# Tuning a nanobody against a Dabb family protein

The target is a Dabb family protein from the Terrabacteria group: MVRHVALFRWKDGTTAADVSRVEEGLRPLPSQIPCIRAYRFGRDLGIQEGNADFAVVADFEDEDGLRTYAEHPIHVAVVSERIRPLVRSREAIQYVIEDSD

The starting nanobody, numbered sequentially along its chain: QVQLQESGGGLVQAGGSLRLSCTTSGFVSSIKIMSWFRQAPGEEREFVGAIFLYSGRTYYADSVKGRFTISRDNAKNTFYLQMNSLKTEDTAVYYCAAKNEFFGWIWDEDEYDYWGQGTQVTVSS

Backbone model:
Amino acid sequence: MVRHVALFRWKDGTTAADVSRVEEGLRPLPSQIPCIRAYRFGRDLGIQEGNADFAVVADFEDEDGLRTYAEHPIHVAVVSERIRPLVRSREAIQYVIEDSD
Amino acid sequence: QVQLQESGGGLVQAGGSLRLSCTTSGFVSSIKIMSWFRQAPGEEREFVGAIFLYSGRTYYADSVKGRFTISRDNAKNTFYLQMNSLKTEDTAVYYCAAKNEFFGWIWDEDEYDYWGQGTQVTVSS
């Protein structure tokens, strides 16, 4: 399995309502993009200074699934319309995780 | 390494059409996304459109959607930007860019690994 993790830092002036619109855009993606095997996202808890503000974790069977997700019109629209306008910086990693069955 | 060379720029009247070419060479099998950007004098470089090479999916900036089309000829390692219904606001230096990663954001110039030198497009009224 392949795990994709994205971490975002928001621009100054980003509101809770802005982040809610991001969450609303992300929430239906697992049901709309079949190659997503697991999908989780959320706001940083504020426990530690210097943390990113928001995370998305997405699991795929393989790299083809990750590519299909990356190119998918629904995902591209959520990113372009709701996420990218808020982002000061972004970091991402992809790594192999053990298949559980 | 990958090398990119644009061609086909020039002077065209408003309402006219022009086709730009981007010829790729070197380790072209590494390329996942091809894109066009443009830069008007005194402005930042802006996204025009992109093509994902595996699926053939294309995405365009709102300012050119419906007027510009990206296509490719794999046999010639060449990508095209067909520009129709040109406006004076389309006057800019046009750049092709290539990205070795399929993941990341297609709209951001700092995501691209290779760039051409640019070709001038001038749209007269």
């Amino acid at each position: 399995m392949v795990r994709h993790v994205a971490l975002f830092r928001w621009k100054d002036g980003t509101t809770a309502a802005d982040v809610s619109r991001v969450e609303e855009g992300l929430r239906p993606l697992p049901s709309q993009i079949p190659c997503i095997r697991a999908y989780r996202f959320g706001r940083d808890l504020g426990i530690q200074e210097g943390n990113a503000d928001f995370a998305v974790v997405a699991d795929f069977e393989d790299e083809d699934g990750l590519r299909t997700y990356a190119e998918h019109p629904i995902h591209v629209a959520v990113v372009s319309e709701r996420i990218r306008p808020l982002v000061r910086s972004r970091e991402a990693i992809q790594y192999v995780i053990e298949d559980s069955d | 390494q990958v090398q990119l060379q644009e061609s086909g720029g020039g002077l065209v009247q408003a309402g006219g059409s022009l086709r730009l070419s981007c010829t790729t060479s070197g380790f072209v099998s590494s390329i996942k996304i091809m894109s066009w950007f443009r830069q008007a004098p005194g402005e930042e470089r802006e996204f025009v459109g992109a093509i994902f090479l595996y699926s053939g999916r294309t995405y365009y900036a709102d300012s050119v959607k419906g007027r510009f089309t990206i296509s490719r000829d794999n046999a010639k390692n060449t990508f095209y930007l067909q520009m129709n219904s040109l406006k004076t606001e389309d006057t800019a230096v046009y750049y092709c860019a290539a990205k070795n990663e399929f993941f990341g954001w297609i709209w951001d110039e700092d995501e691209y690994d290779y760039w051409g030198q640019g070709t001038q497009v001038t749209v007269s009224s």

All structures and binding changes here are computer predictions, not lab measurements.

Round 1. The swap W105F, in the nanobody's CDR3 loop, ranks higher than the start and is kept. Phenylalanine still lies against the target's V79, I83, R84, V87 and R90, but lacks tryptophan's reach to F8. Elsewhere, binder Y54 gains a hydrogen bond to target D64, and binder K32 settles against target R67, although both are positive. The smaller ring may let the nanobody sit a little differently.

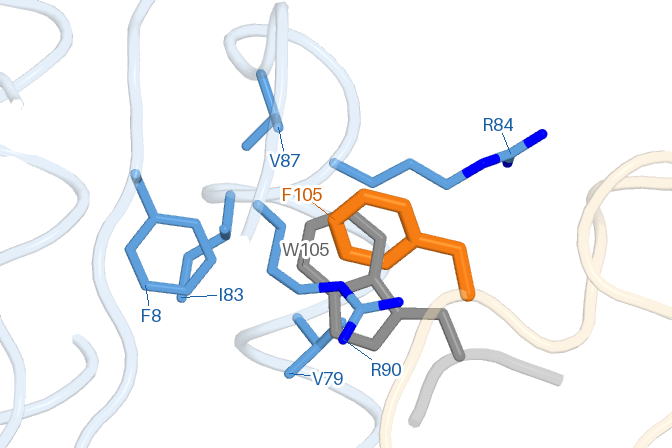
W105F near target F8, V79, R84 and R90, with the old side chain gray, the new one orange and target residues blue. Dashes in these pictures mark polar contacts in a single prediction; the description keeps to bonds found in a majority of the models.

Round 2. R57I+Y59V+D108R ranks far lower, with no reliable bound structure. Beforehand, binder R57 touches target P73, binder Y59 hydrogen-bonds to the backbone of target E71, and binder D108 forms a salt bridge with target R84. Valine cannot make tyrosine's hydrogen bond, and R108 would set one positive charge against another, so either could contribute.

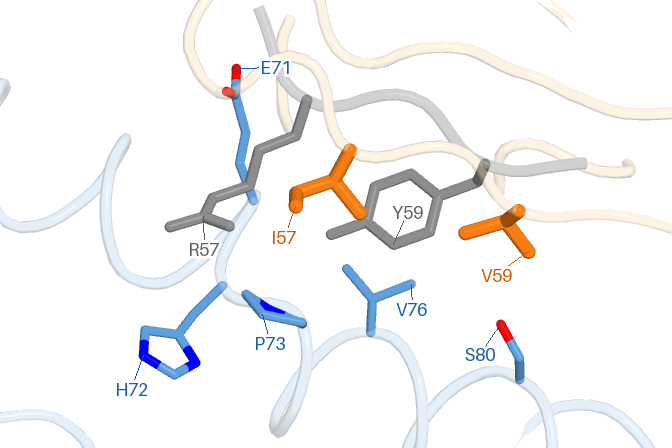
Y59V and R57I beside target E71, P73 and V76.

Round 3. With Y54A+F103L, predicted affinity increases, and both swaps carry forward. In CDR2, A54 keeps tyrosine's contact with target R67 but gives up D64 and E71. In CDR3, L103 holds on to target H4 and L66, leaves Y69, A70 and H75, and picks up Q94. Binder S55 loses a backbone hydrogen bond, while binder K32 parts from target R67. Less crowding or repulsion might explain the gain, though neither swap is tested alone.

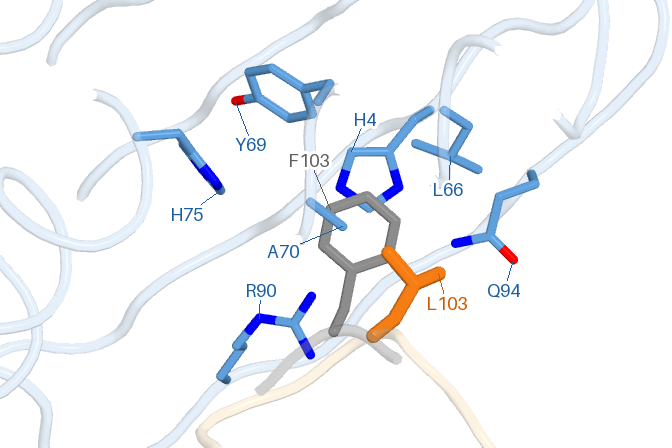
F103L among target H4, L66, Y69, A70 and Q94.

Round 4. Y59F+F105E+W107F is predicted to impair binding severely, and the nanobody can no longer be placed with confidence. Binder Y59 loses the hydroxyl suited to bonding with the target's backbone, and binder W107, which covers target V76, V79, S80 and R84, shrinks. Glutamate at 105 would bring a charge to the target's greasy V79 and V87, plausibly a heavy cost despite the arginines nearby.

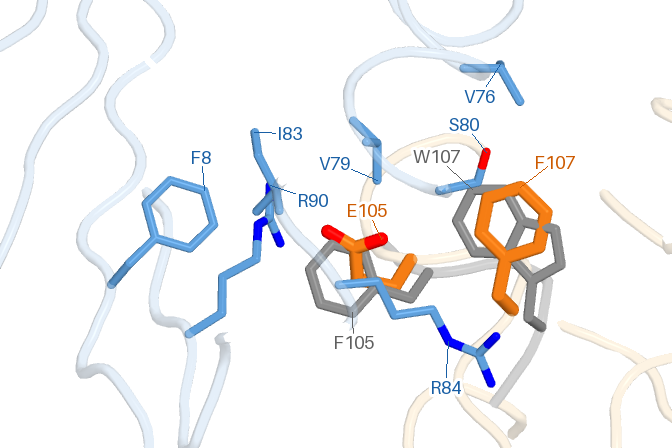
W107F and F105E with target V76, V79, R84 and R90.

Round 5. Predicted affinity decreases sharply with S55D+D108N. In the best design so far, binder S55 hydrogen-bonds to target E71 and binder D108 pairs with target R84. The variant yields no dependable complex, but chemistry suggests two problems: aspartate would face another acid, and neutral asparagine cannot sustain a salt bridge.

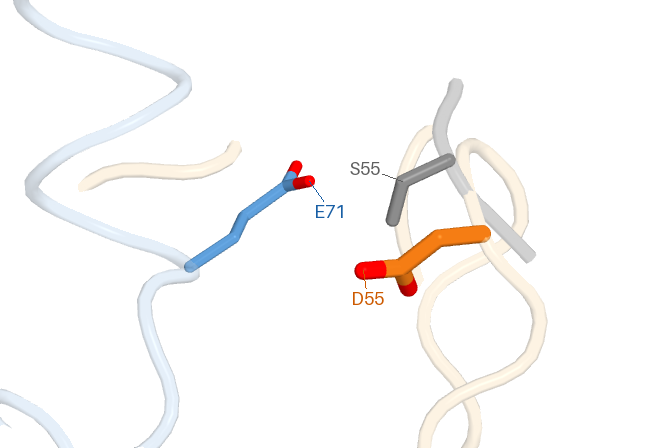
S55D next to target E71.

Round 6. S55T+Y59Q+W107G ranks far lower. Threonine preserves the hydrogen bond to target E71. Glutamine at 59 still touches target V76, but loses P73 and the bond to E71's backbone. Glycine at 107 abandons tryptophan's whole patch on the target's helix, from V76 to R84. The losses at 59 and 107 are the likelier causes.

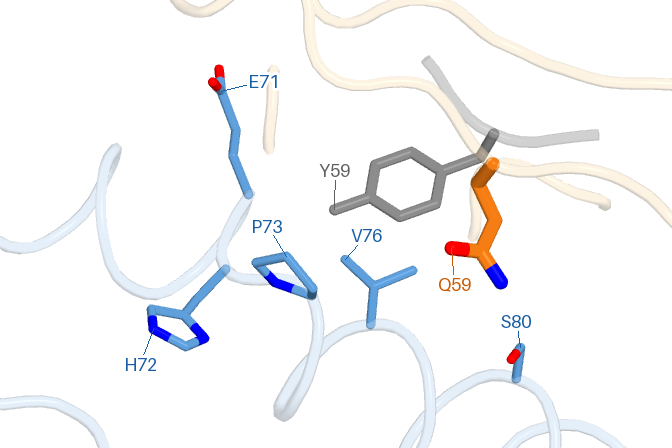
Y59Q alongside target E71, P73 and V76.

Round 7. F52H+F102H+W107Q brings a large decrease in predicted affinity and leaves the binding arrangement uncertain. Before the swaps, binder F52 rests on target E71, and binder F102 on the helical target residues E63, L66, R67 and A70. All three replacements are more polar than the aromatics they displace, so they are probably harder to bury.

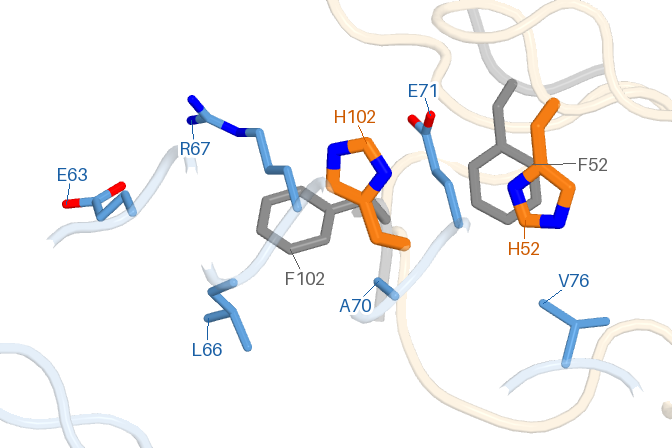
F102H and F52H with target L66, R67, A70 and E71.

Round 8. A54Q+F102D is predicted to impair binding greatly. Aspartate at 102 makes a salt bridge with target R67, but sheds the ring's contacts with E63, L66 and A70. Glutamine at 54 loses hold of target R67, and binder L103 slips off target H4 and Q94. A new charge pair seems a poor trade for so much packing.

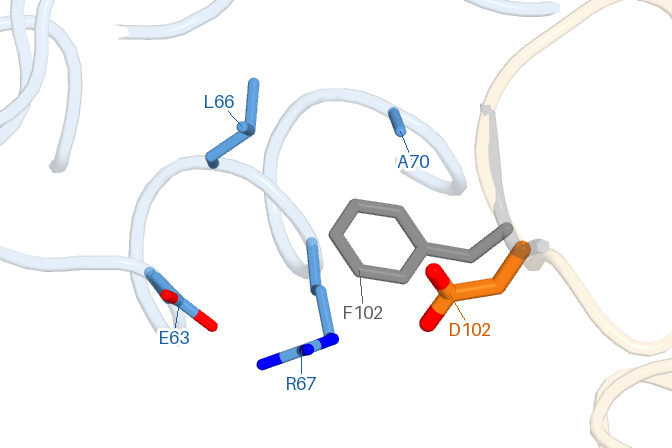
F102D near target E63, L66, R67 and A70.

Round 9. I33V+R57N+F105W ranks about level with the best design so far and is not kept. Binder position 33 has no lasting target contact either way. Asparagine at 57 exchanges packing on target P73 for a hydrogen bond to E71's backbone. Tryptophan at 105 adds target F8 and I83, while binder L103 loses target H4. Gains and losses may cancel.

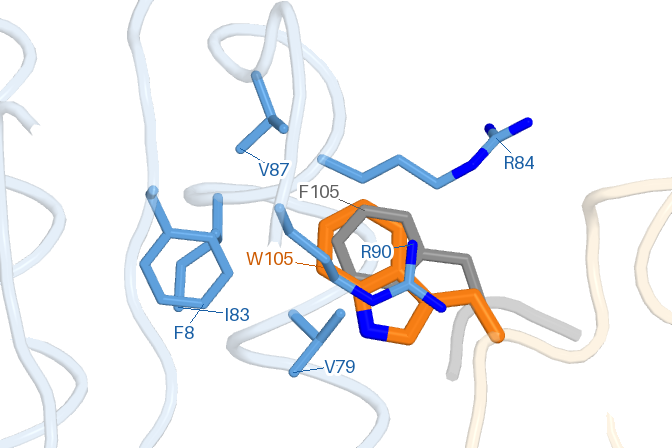
F105W among target F8, V79, I83 and R90.

Round 10. S55K+R57Y ranks lower. Lysine might seem a natural partner for target E71, yet it only grazes that residue and T68, and serine's hydrogen bond disappears. Tyrosine at 57 adds target E71 to the existing P73 contact, and binder E111 gains a salt bridge with target R90. These additions apparently fail to make up for a short, well-placed hydroxyl.

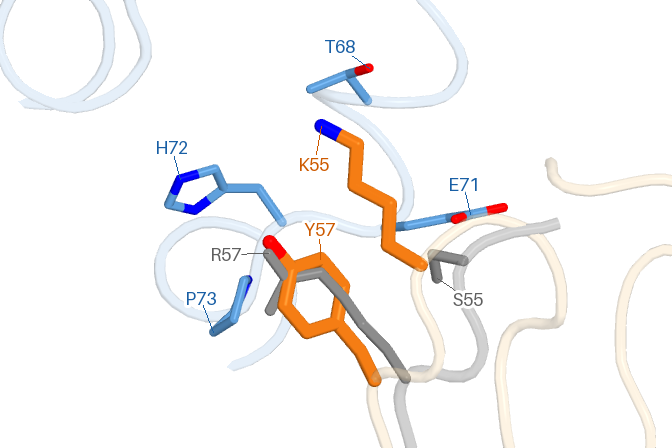
R57Y and S55K beside target T68, E71 and P73.

Round 11. For S55D+Y59M, predicted affinity decreases steeply. Aspartate puts a negative charge beside target E71, where serine offers a hydrogen bond. Methionine retains target V76 but loses P73 and the bond to E71's backbone. Binder R57 now bonds to that backbone instead, which appears too little to offset the repulsion and the missing ring.

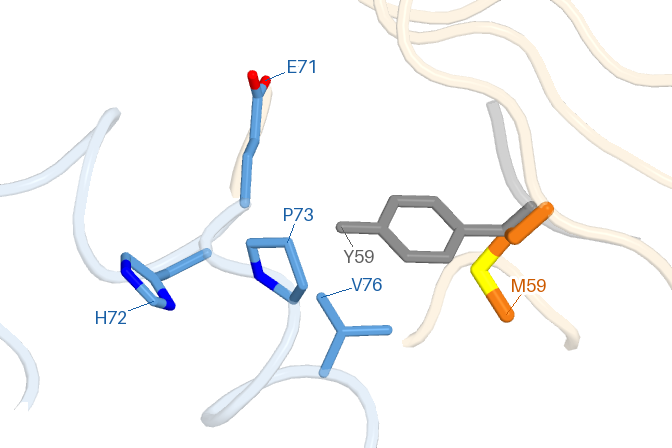
Y59M with target E71, H72, P73 and V76.

Round 12. F52R+F105A ranks far lower, and no trustworthy complex emerges. Alanine is too short to fill phenylalanine's place against target V79, R84, V87 and R90. Arginine at 52 could in principle pair with target E71, but it replaces a ring lying against that residue. Losing either aromatic could be responsible.

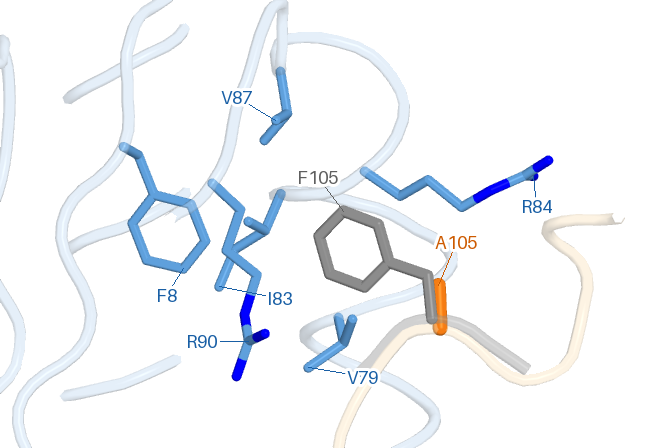
F105A, with the variant overlaid on the earlier design's pose, near target V79, R84, V87 and R90.

Round 13. D113N leaves predicted affinity essentially unchanged and is set aside. Neither aspartate nor asparagine at this CDR3 position stays in touch with the target, which fits the lack of effect.

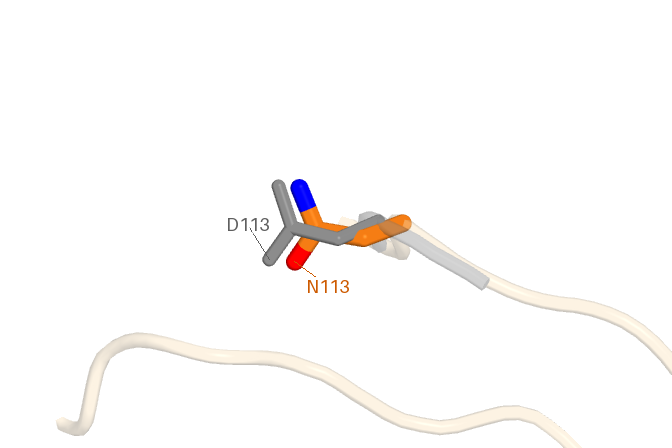
D113N, with no target residue close enough to draw.

Round 14. M34V also ranks about the same, so methionine stays. This CDR1 position makes no consistent target contact before or after, and the nanobody seems to tolerate the shorter, branched side chain.

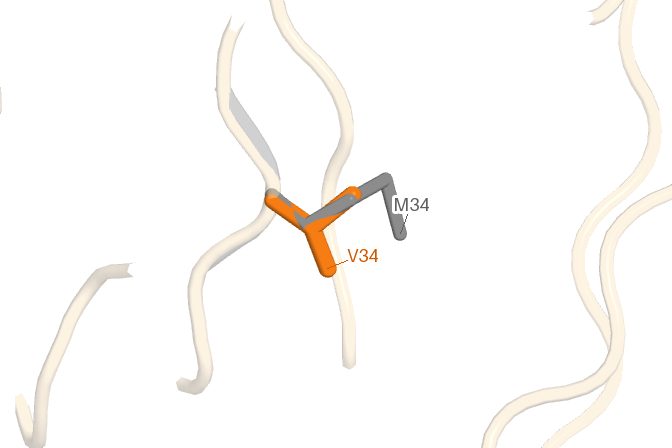
M34V, with no target residue near enough to show.

Round 15. I33V+A54S+F105W is predicted neither to improve nor to impair binding noticeably, and is dropped. Binder V33 remains off the interface, and serine at 54 touches target R67 as alanine does. Tryptophan again reaches target F8 and I83 while binder L103 loses target H4, hinting that positions 103 and 105 influence each other's fit.

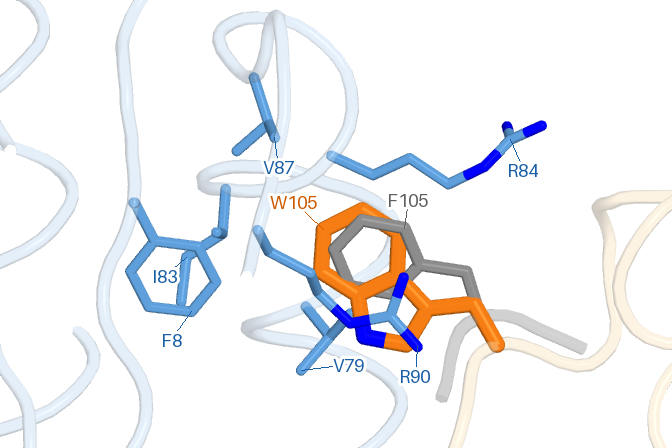
F105W surrounded by target F8, I83, R84 and V87.

Round 16. With F52M+G104D, the design ranks far lower and has no convincing placement on the target. Flexible methionine replaces the flat ring against target E71. Binder G104 only brushes target R90, but glycine permits backbone turns that aspartate may resist, so that swap could disturb the neighboring L103 and F105.

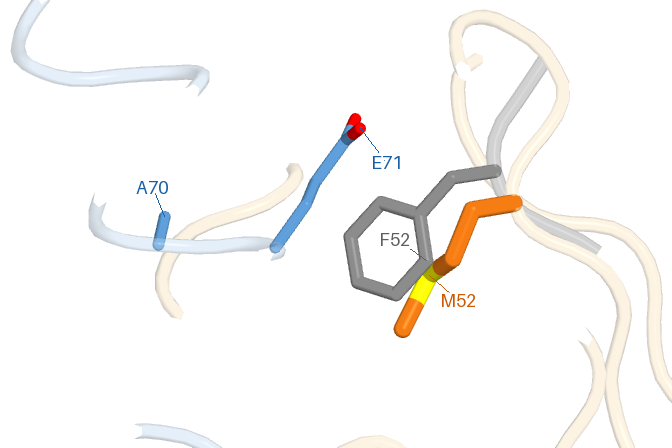
F52M beside target A70 and E71.

Round 17. F52R+R57Q+F102Y is predicted to impair binding heavily. The original side chains meet target E71, P73 and the helix around L66, respectively, and the new complex is too uncertain to read. Tyrosine's hydroxyl may fit poorly against that helix, but F52R also features in round 12's drop, so the cause is unresolved.

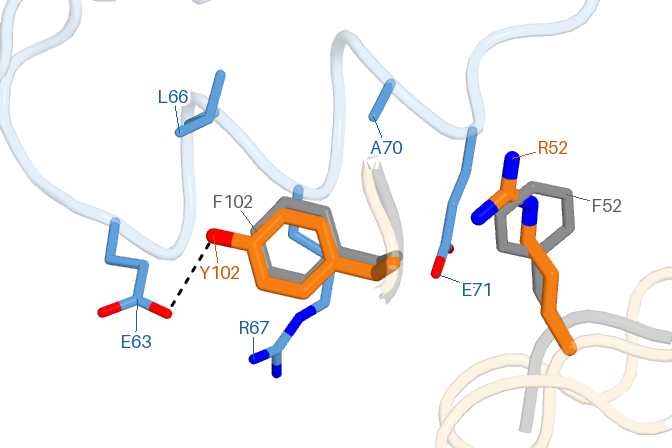
F102Y and F52R near target E63, L66, R67 and E71.

Round 18. I33V+E101S+D113N ranks higher, and all three swaps are kept. None of these positions holds a target contact before or after, and binder L103 loses target H4, so contacts do not explain the gain. Removing two negative charges might suit this acidic target or alter CDR3's shape. Only E101S is new, but it is never tested alone.

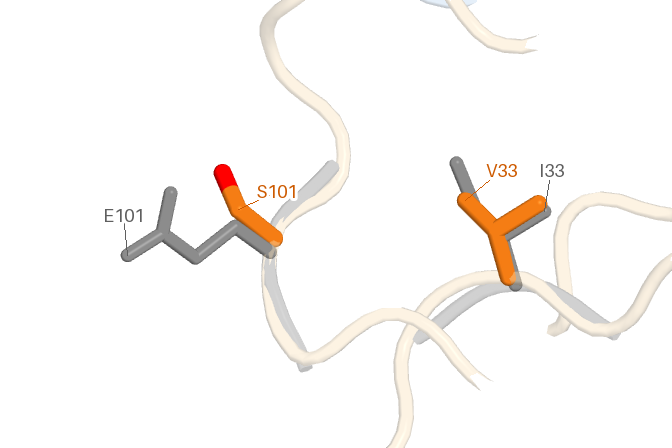
I33V and E101S, with no target residue within drawing range.

The best design overall comes from round 18. It carries I33V+Y54A+E101S+F103L+W105F+D113N, ranks far higher than the start and has a confidently predicted interface.

Its sequence: QVQLQESGGGLVQAGGSLRLSCTTSGFVSSIKVMSWFRQAPGEEREFVGAIFLASGRTYYADSVKGRFTISRDNAKNTFYLQMNSLKTEDTAVYYCAAKNSFLGFIWDEDEYNYWGQGTQVTVSS

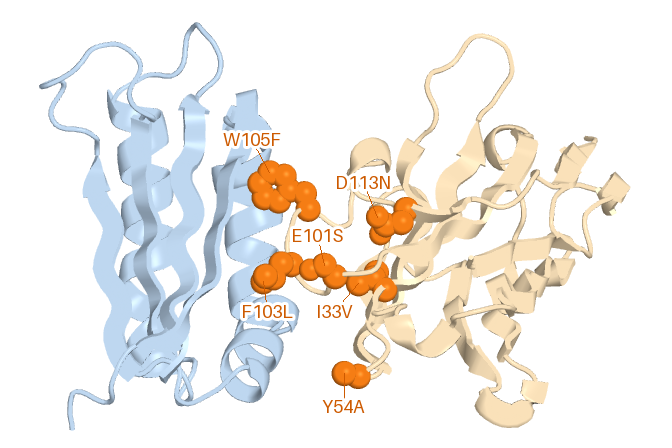
The whole final complex, with the target pale blue, the binder pale orange and side chains that differ from the start as orange spheres.

What does this target want? The predictions favor a hydrophobic CDR3 face: F102 against target L66, R67 and A70; L103 against target L66 and Q94; an aromatic at 105 against target V79, R84, V87 and R90; and W107 along the target helix from V76 to R84. At 105, phenylalanine beats tryptophan in the only direct comparison. Beside this face, the favored designs keep an acid at 108 to pair with target R84.

In CDR2, the predictions favor surrounding target E71 with the binder's F52 ring, S55 hydroxyl and Y59 backbone-bonding hydroxyl. A small residue suffices at binder position 54, and position 57 appears to allow some variation.

Designs rank lower when they put charged side chains at binder positions 52, 55, 102, 104 or 105, remove the acid at 108, or trade the remaining interface aromatics for polar or tiny residues. Those warnings all come from combined swaps, so each is an inference about a pattern. Across these rounds, preserving packing and hydrogen bonds is predicted to serve better than reaching for new salt bridges.